The surface covered here is a stretch of beta strand, the helix beside it and the loops around them, on the ACT domain-containing protein TTE2621 (family UPF0735) from Clostridia. The binder is a 91-residue miniprotein. All structures and outcomes are computed rather than measured, so the predicted effects on binding may be mistaken.

The target's sequence is MGEDGKLYIVREEILSDSIKKTIKVKELLESGKAKTINEAVKQVGISRSAFYKYRDYVFPFSKFSKGKIITFSMVLEHMPGVLSSILDVVAKERGNVVTINQSIPSMGVASVTISIDTQYMEISIEDFIEELSKQPGVRKIEVLGE

The binder starts as GEEQLSLTKFERDGKIYNRLELFEIDENGNKKLLGSEEFPVPPEVQEKATKDRQLSIAFEILAVNPETVDVEIFYKVQGEKYPYKIRLKRQ

Predicted starting complex, target first:
Amino acid sequence: MGEDGKLYIVREEILSDSIKKTIKVKELLESGKAKTINEAVKQVGISRSAFYKYRDYVFPFSKFSKGKIITFSMVLEHMPGVLSSILDVVAKERGNVVTINQSIPSMGVASVTISIDTQYMEISIEDFIEELSKQPGVRKIEVLGE
Amino acid sequence: GEEQLSLTKFERDGKIYNRLELFEIDENGNKKLLGSEEFPVPPEVQEKATKDRQLSIAFEILAVNPETVDVEIFYKVQGEKYPYKIRLKRQ
Repeated sequence: MGEDGKLYIVREEILSDSIKKTIKVKELLESGKAKTINEAVKQVGISRSAFYKYRDYVFPFSKFSKGKIITFSMVLEHMPGVLSSILDVVAKERGNVVTINQSIPSMGVASVTISIDTQYMEISIEDFIEELSKQPGVRKIEVLGE
Repeated sequence: GEEQLSLTKFERDGKIYNRLELFEIDENGNKKLLGSEEFPVPPEVQEKATKDRQLSIAFEILAVNPETVDVEIFYKVQGEKYPYKIRLKRQ
């Protein structure tokens, strides 16, 4: 149901077991690996009542952003090749850069915001962000959403 | 205020273009356009990008001067890098 509540992005490891299972049920139904809710909840090992409790409140992040523009913000060391290295990863994972915004560097760092079209990406956004966070010169990275 | 450089990729009449903009951002977050250039992606990059749909762009700020900002744009397509230098004039 549509609610006025804010949406948040959280890492999987802090989610309750019931919430993780709810997401898995939704994935089975969407992929067609289960044809009915009764079948899906049985396969995953969650009650129907628990599934319905969370169903309309939790979503896989990749579905939310698939085929859409995502925007992420970074604090990068201002050194030759740092931004280029980030964008090489974006290209490797088939992200299509739409816009790059960069503050004029100060004290050896710059704030950079990148918007990418994700329609051809096969990697999850979660794994993509993790890969970017490992690149040399990345101080911070945060998904801002659509 | 603080200055921000924005590079945008867009399509017009079947060709890929870039727009490079320099903004001044005031204390309230309002943007004032200080300079702007629109230009097509170089022809050899244009051909390869159209077929492959994999065009990576990046830029580096080479110099910040009172009247200009010098930028080097890097186009990567099909594993090849194509540099393009541009001078953006303020106002």

The binder's first strand pairs with the target's strand from Val98 to Ile104, while its fourth, fifth and sixth strands reach the target's helix around Ser84, Leu87 and Asp88. Each mutant is made from the best design so far, the incumbent, and compared with it.

What happens when the binder takes Glu3Ser, Phe59Tyr and Val64Glu together? The mutant is a poorer predicted binder. Ser3 keeps the backbone hydrogen bond to the target's Ile104. In the fourth strand, Tyr59 still lies against the target's Ile100, touches Leu83, and hydrogen-bonds to Gln102 where phenylalanine packed. Glu64 puts a charge against the target's hydrophobic Ile104, a plausible cost, though the mutations cannot be judged separately.

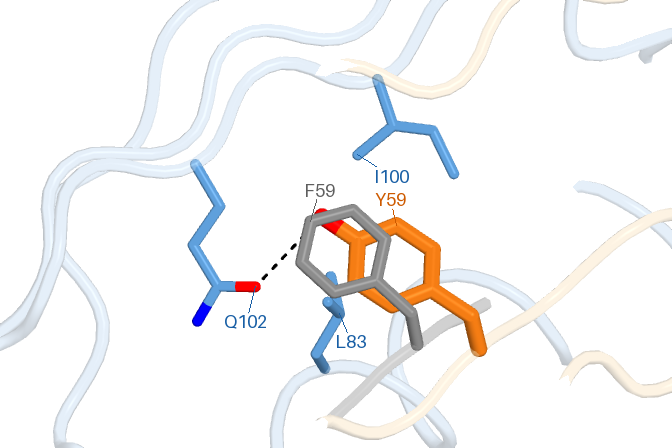
Phe59Tyr near the target's Leu83, Ile100 and Gln102, with the old side chain gray, the new one orange and target residues blue. Only one of the repeated predictions is pictured each time, with dashes for its possible hydrogen bonds; the description keeps to bonds found in a majority of the models.

How about Gln4Leu with Ile57Thr and Glu60Lys? This too is a poorer predicted binder. Leu4, in the first strand, lies on the target's polar Asn101 and Gln102. Thr57 gives up isoleucine's packing on the target's Val97, and Lys60 loses glutamate's hydrogen bond to the backbone of the target's Gly81 without finding a steady partner. Either loss could matter.

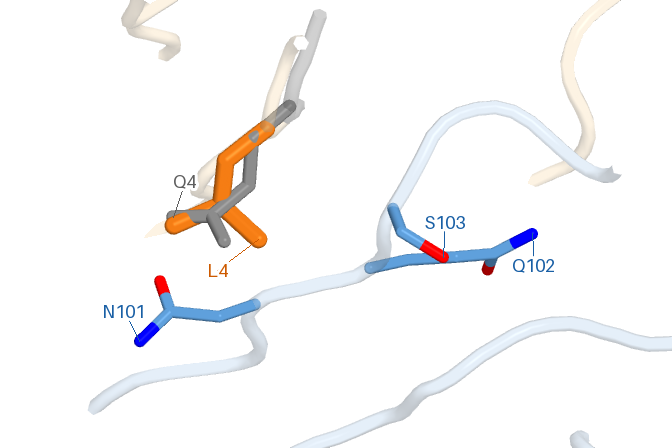
Gln4Leu beside the target's Asn101, Gln102 and Ser103.

Does Ser6Thr, an added methyl group on the first strand, make a difference? Predicted binding is about the same. Threonine keeps serine's hydrogen bond to the target's Asn101 and adds some packing against it. There seems to be room for the methyl but little reward, and the starting design remains the incumbent.

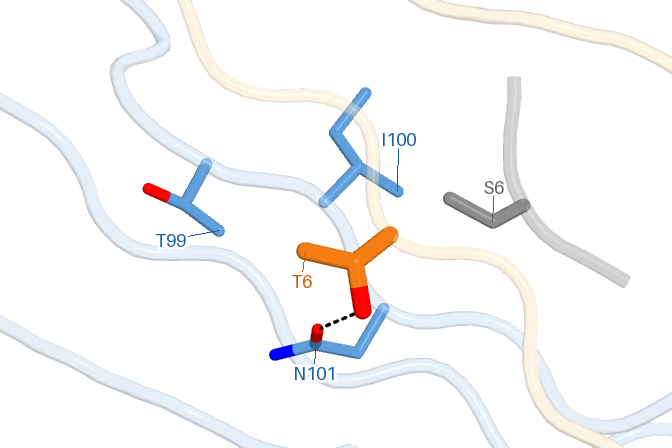
Ser6Thr with the target's Thr99, Ile100 and Asn101.

What if the first strand receives Gln4Tyr, Leu5Asn and Thr8Glu at once? The result is a far poorer predicted binder. Previously Gln4 rested on the target's Asn101, Leu5 paired through its backbone with Gln102, and Thr8 grazed Val98 and Thr99. The mutant cannot be placed on the target with confidence, so there are no new contacts to read. Disturbed strand pairing is one possibility.

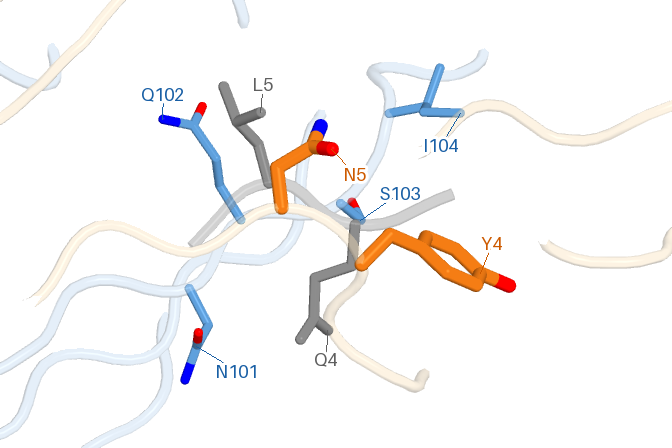
Gln4Tyr and Leu5Asn by the target's Asn101, Gln102, Ser103 and Ile104.

Where do Ser6Tyr, Lys9Arg and Arg53Glu lead? They give a poorer predicted binder. Tyr6 leans on the target's Asn101 without serine's hydrogen bond. Arg9 keeps the backbone pairing with the target's Val98 but loses lysine's bonds to Asn96 and the Val97 backbone, while loop position 53 hardly meets the target either way. The lost polar contacts along the first strand may be responsible.

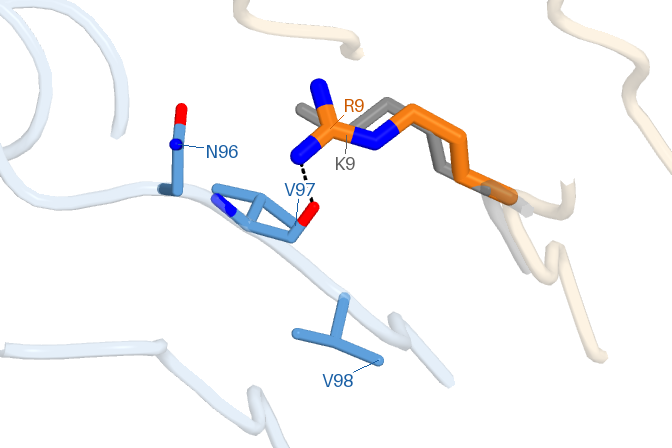
Lys9Arg next to the target's Asn96, Val97 and Val98.

What comes of Gln4Arg, Thr8Ser and Pro83Thr? This mutant is a far better predicted binder and becomes the incumbent. Where glutamine simply rested on the target's Asn101, Arg4 hydrogen-bonds to it, lies along Gln102 and Ser103, and reaches both the side chain and backbone of Ser111. Ser8 settles against the target's Thr99, and the binder's position 83, in its sixth strand, has no steady contact before or after. Arginine's long, polar side chain suits this patch, but all three mutations share the credit and are carried forward.

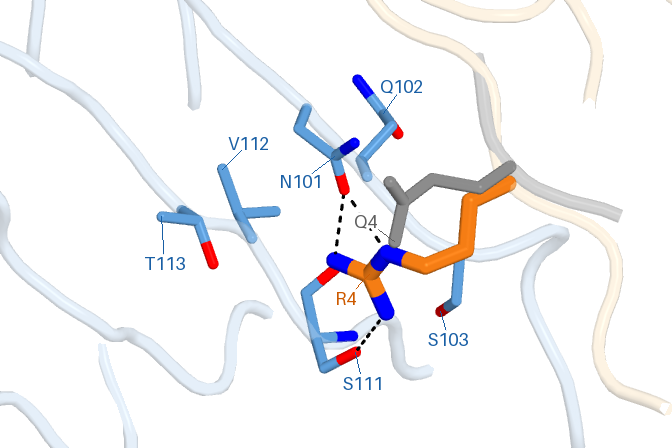
Gln4Arg among the target's Asn101, Gln102, Ser103, Ser111, Val112 and Thr113.

How does the new incumbent respond to Lys9Arg, Ala58Gly and Glu60Leu? It becomes a poorer predicted binder. Arg9 again lacks the bond to the target's Asn96. Gly58 has no methyl to press on the target's Leu87, and glycine generally destabilizes strands. Leu60 touches the target's His78 and Pro80 but cannot bond to the Gly81 backbone as glutamate does. Each is a possible cause.

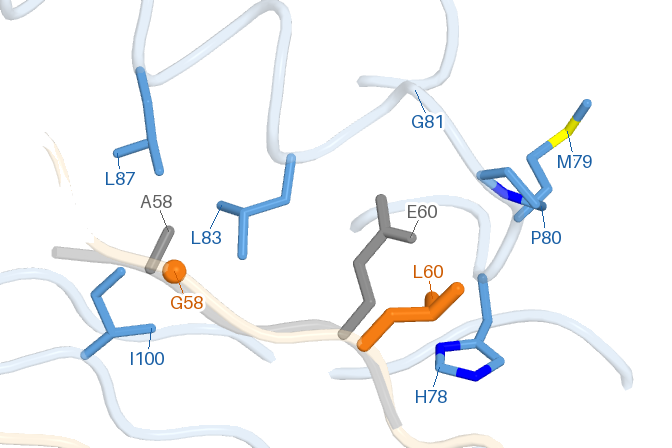
Glu60Leu and Ala58Gly with the target's His78, Met79, Pro80, Gly81, Leu83, Leu87 and Ile100.

Suppose the mutations are Lys9Ala, Leu55Val and Phe59Ile instead? Predicted binding is far poorer. Ala9 retains only its backbone pairing with the target's Val98, losing the packing there and the bond to Asn96. Ile59 still meets the target's Ile100 but no longer Gln102, and loop position 55 stays at the fringe. Smaller side chains at the binder's 9 and 59 probably leave the interface less well filled.

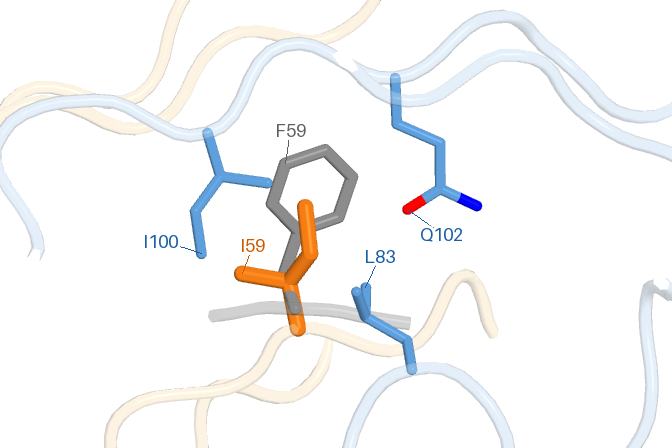
Phe59Ile facing the target's Leu83, Ile100 and Gln102.

What does Leu5Pro do to the paired strand? The mutant is neither a better nor a poorer predicted binder, and is not kept. Proline has no amide hydrogen, yet a backbone bond to the target's Gln102 survives, presumably through the carbonyl. Its ring packs on the target's Ile104, perhaps offsetting lost backbone bonds from the binder's Glu3 to that residue and from its Ile57 to the target's Val97.

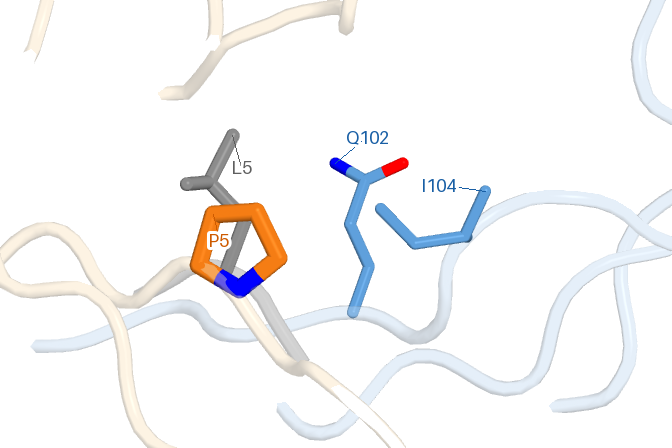
Leu5Pro alongside the target's Gln102 and Ile104.

And Arg4Asn, which shortens that side chain and removes its charge? It is about as good a predicted binder as the incumbent, which stays. Asn4 loses the bonds to the target's Asn101 and Ser111, but still packs on Gln102 and Ser103 and bonds to the Ser103 backbone. Apparently neither the charge nor the reach to Ser111 is essential.

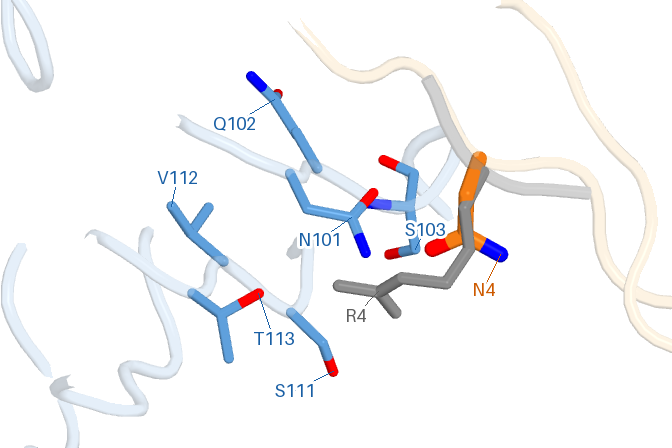
Arg4Asn amid the target's Asn101, Gln102, Ser103, Ser111, Val112 and Thr113.

What is the effect of trimming the first strand with Leu7Ala? The trimmed design is a poorer predicted binder. The backbone bond to the target's Ile100 remains, but leucine's packing on it disappears, and the binder's Ile57 loses its hold on the target's Val97 and Val98. This lone mutation suggests that Leu7 supports a hydrophobic cluster which backbone pairing cannot replace.

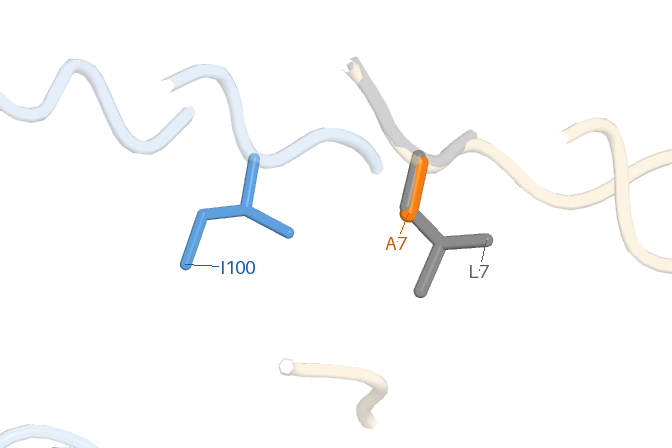
Leu7Ala opposite the target's Ile100.

How does Arg4Leu fare on its own? It makes a far poorer predicted binder. Leucine packs on the target's Asn101 and Gln102, but arginine's hydrogen bonds to Asn101 and Ser111 are gone, and the binder's Ile57 also loosens. Since asparagine serves here as well as arginine, the likely lesson is that this polar patch needs a side chain able to hydrogen-bond to it.

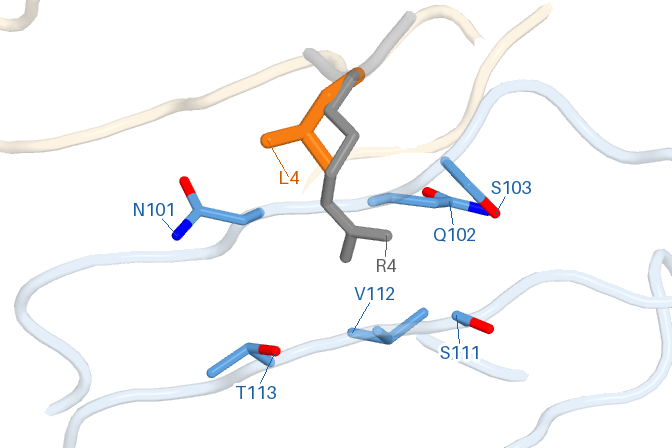
Arg4Leu against the target's Asn101, Gln102, Ser103, Ser111, Val112 and Thr113.

What does Lys81Gln change on the binder's sixth strand? Predicted binding holds roughly level, so lysine stays. Glutamine keeps the hydrogen bond to the target's Ser84 and forfeits the salt bridge to Asp88. That bridge seems dispensable, perhaps because the binder's Lys76 also attends to the target's Asp88.

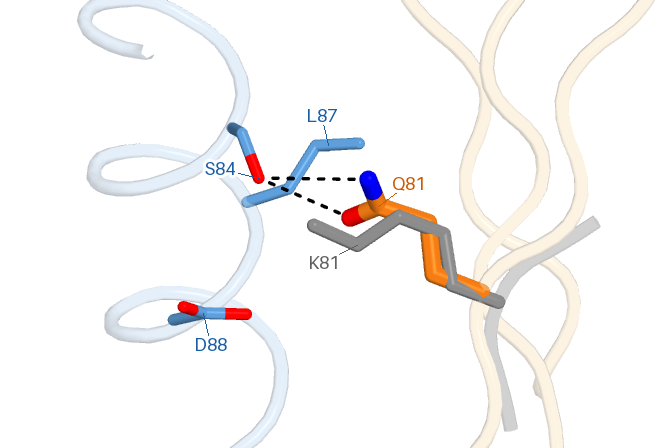
Lys81Gln near the target's Ser84, Leu87 and Asp88.

Does the binder's loop notice Gln54Asp? The mutant is a comparable predicted binder and is set aside. Gln54 bonds to the backbone of the target's Arg94 and rests on Tyr120, whereas the shorter aspartate only brushes Asn96. Those peripheral contacts appear to contribute little.

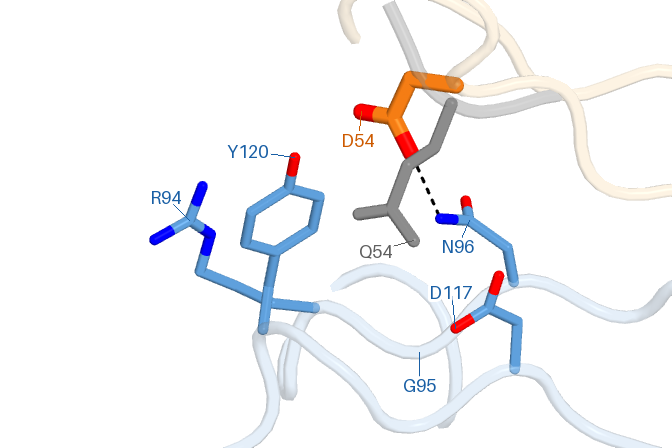
Gln54Asp with the target's Arg94, Gly95, Asn96, Asp117 and Tyr120.

What follows from Ile57Phe in the fourth strand? A better predicted binder, which takes over as incumbent. Isoleucine packs on the target's Val97 and Val98, and the ring covers both and extends to Ile100, although this position's backbone bond to Val97 is lost. The adjoining binder loop also shifts, bringing Asp52 to the target's Arg94 and Arg53 to its Asn96. Fuller hydrophobic coverage is the likely gain, consistent with the earlier setback in the mutant carrying the smaller Thr57.

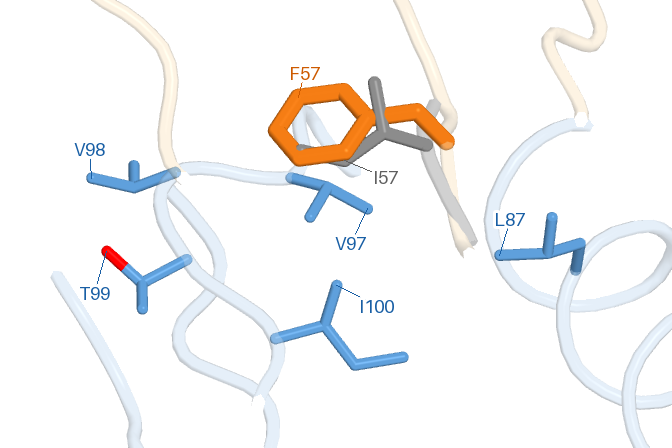
Ile57Phe, with the old binder laid onto the new pose, by the target's Leu87, Val97, Val98, Thr99 and Ile100.

What about Leu55Met, in that loop? Predicted binding is essentially unchanged, and leucine stays. Both residues bond through their backbone to the target's Asn96 and Val97, which probably explains why the swap of side chains matters so little.

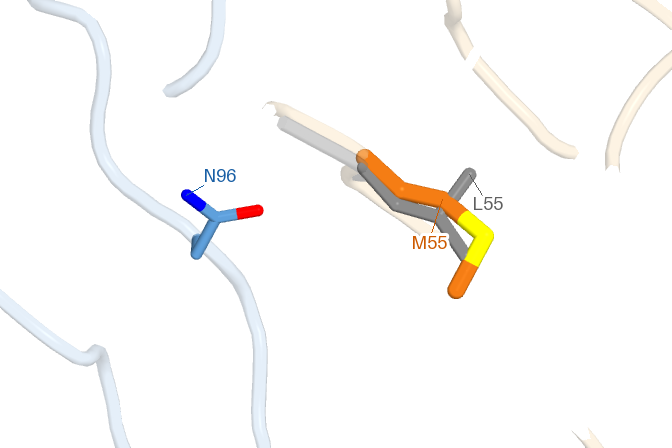
Leu55Met close to the target's Asn96.

How is Ser8Arg received on the first strand? As a predicted binder it is on a par with the incumbent, and is not adopted. Arginine rests on the target's Thr99 as serine does, and its charged tip finds no partner. The position appears indifferent to this increase in size.

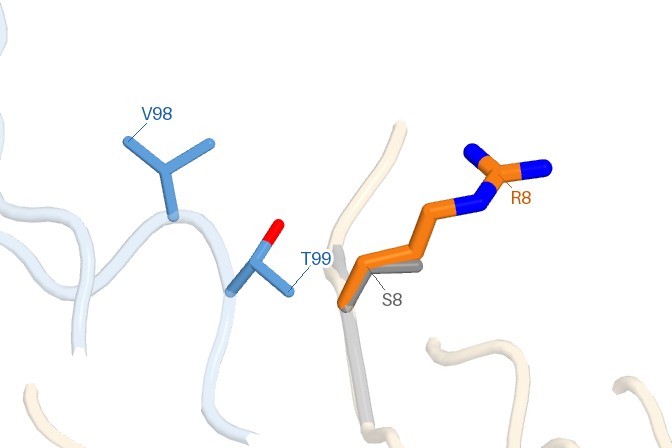
Ser8Arg over the target's Val98 and Thr99.

What happens with Asp52Pro in the binder's loop? The mutant is a better predicted binder and the new incumbent. Aspartate's salt bridge and backbone bond to the target's Arg94 vanish, and proline only skims Asn96. Elsewhere the binder's Lys9 regains bonds to the target's Asn96 and Val97 backbone while losing its pairing with Val98, and the binder's Ser56 bonds to Val97 again. Proline's own contacts do not explain the gain; it may stiffen the loop in a useful shape.

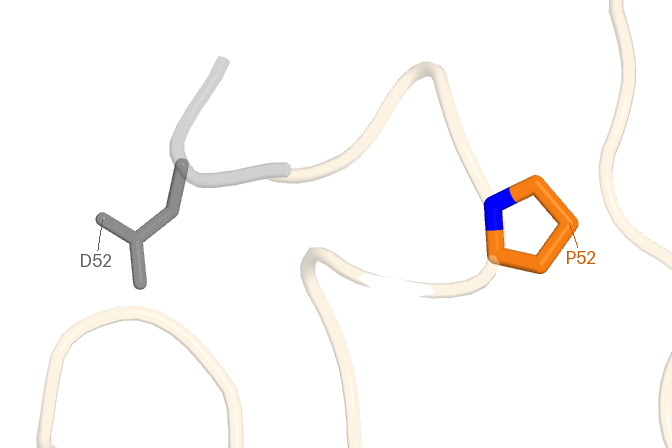
Asp52Pro, with the old binder laid onto the new pose and no target residue near enough to be drawn.

And how do Leu7Trp, Phe59Tyr and Lys76Val do together? They yield a far poorer predicted binder. Trp7 keeps the backbone bond to the target's Ile100, and Tyr59 still packs on Ile100 and Gln102, now bonding to the backbone of the former instead of the latter. In the fifth strand, Val76 keeps the packing on the target's Leu87 and Ala91 but loses the salt bridge to Asp88. That loss, or crowding by the larger rings, could be to blame.

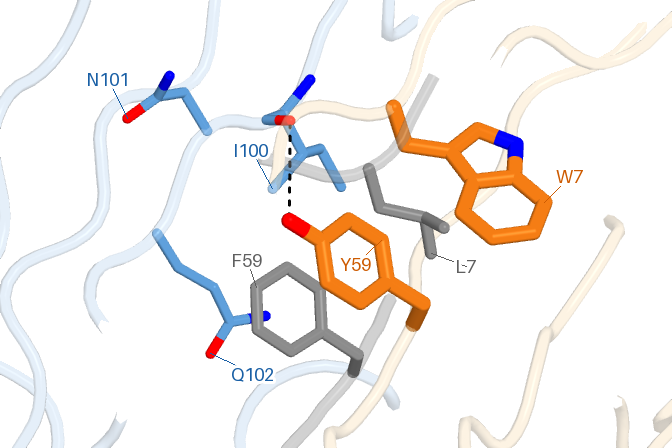
Phe59Tyr and Leu7Trp beside the target's Ile100, Asn101 and Gln102.

The best design overall carries Gln4Arg, Thr8Ser, Asp52Pro, Ile57Phe and Pro83Thr. It is a far better predicted binder than the start, with a confidently modelled interface.

Its sequence is GEERLSLSKFERDGKIYNRLELFEIDENGNKKLLGSEEFPVPPEVQEKATKPRQLSFAFEILAVNPETVDVEIFYKVQGEKYTYKIRLKRQ

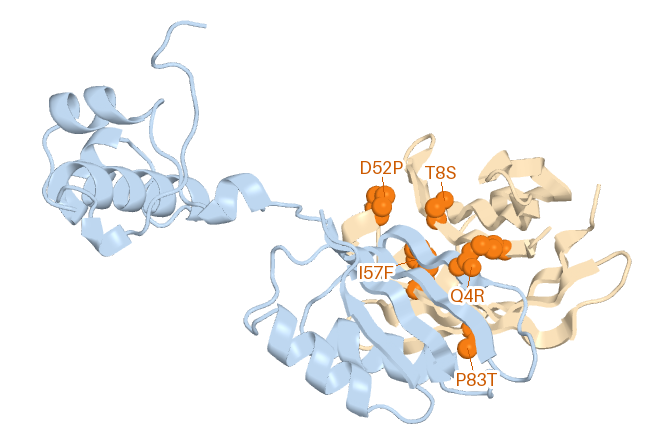
The final complex, with the target pale blue, the binder pale orange and side chains that differ from the start as orange spheres.

What, then, does this target want? The predictions favor a binder strand paired along its Ile100 to Ile104, with a hydrogen-bonding side chain, arginine or asparagine, at binder position 4 and no leucine there. They favor hydrophobic bulk over the target's Val97, Val98 and Ile100, supplied by phenylalanine at binder position 57 and leucine rather than alanine at 7. Proline is favored at binder position 52, even at the price of a salt bridge.

The predictions also lean toward keeping the binder's Lys9 by the target's Asn96, Ala58 against Leu87, Phe59 on Ile100 and Gln102, Glu60 at the start of the target's helix, Val64 on Ile104 and Lys76 by Asp88. Every mutant that replaces one of these is a poorer predicted binder, but always with other mutations alongside, so that evidence is weaker. Binder positions 5, 6, 8, 54, 55 and 81 each accept the single substitution tried, with little change in predicted binding.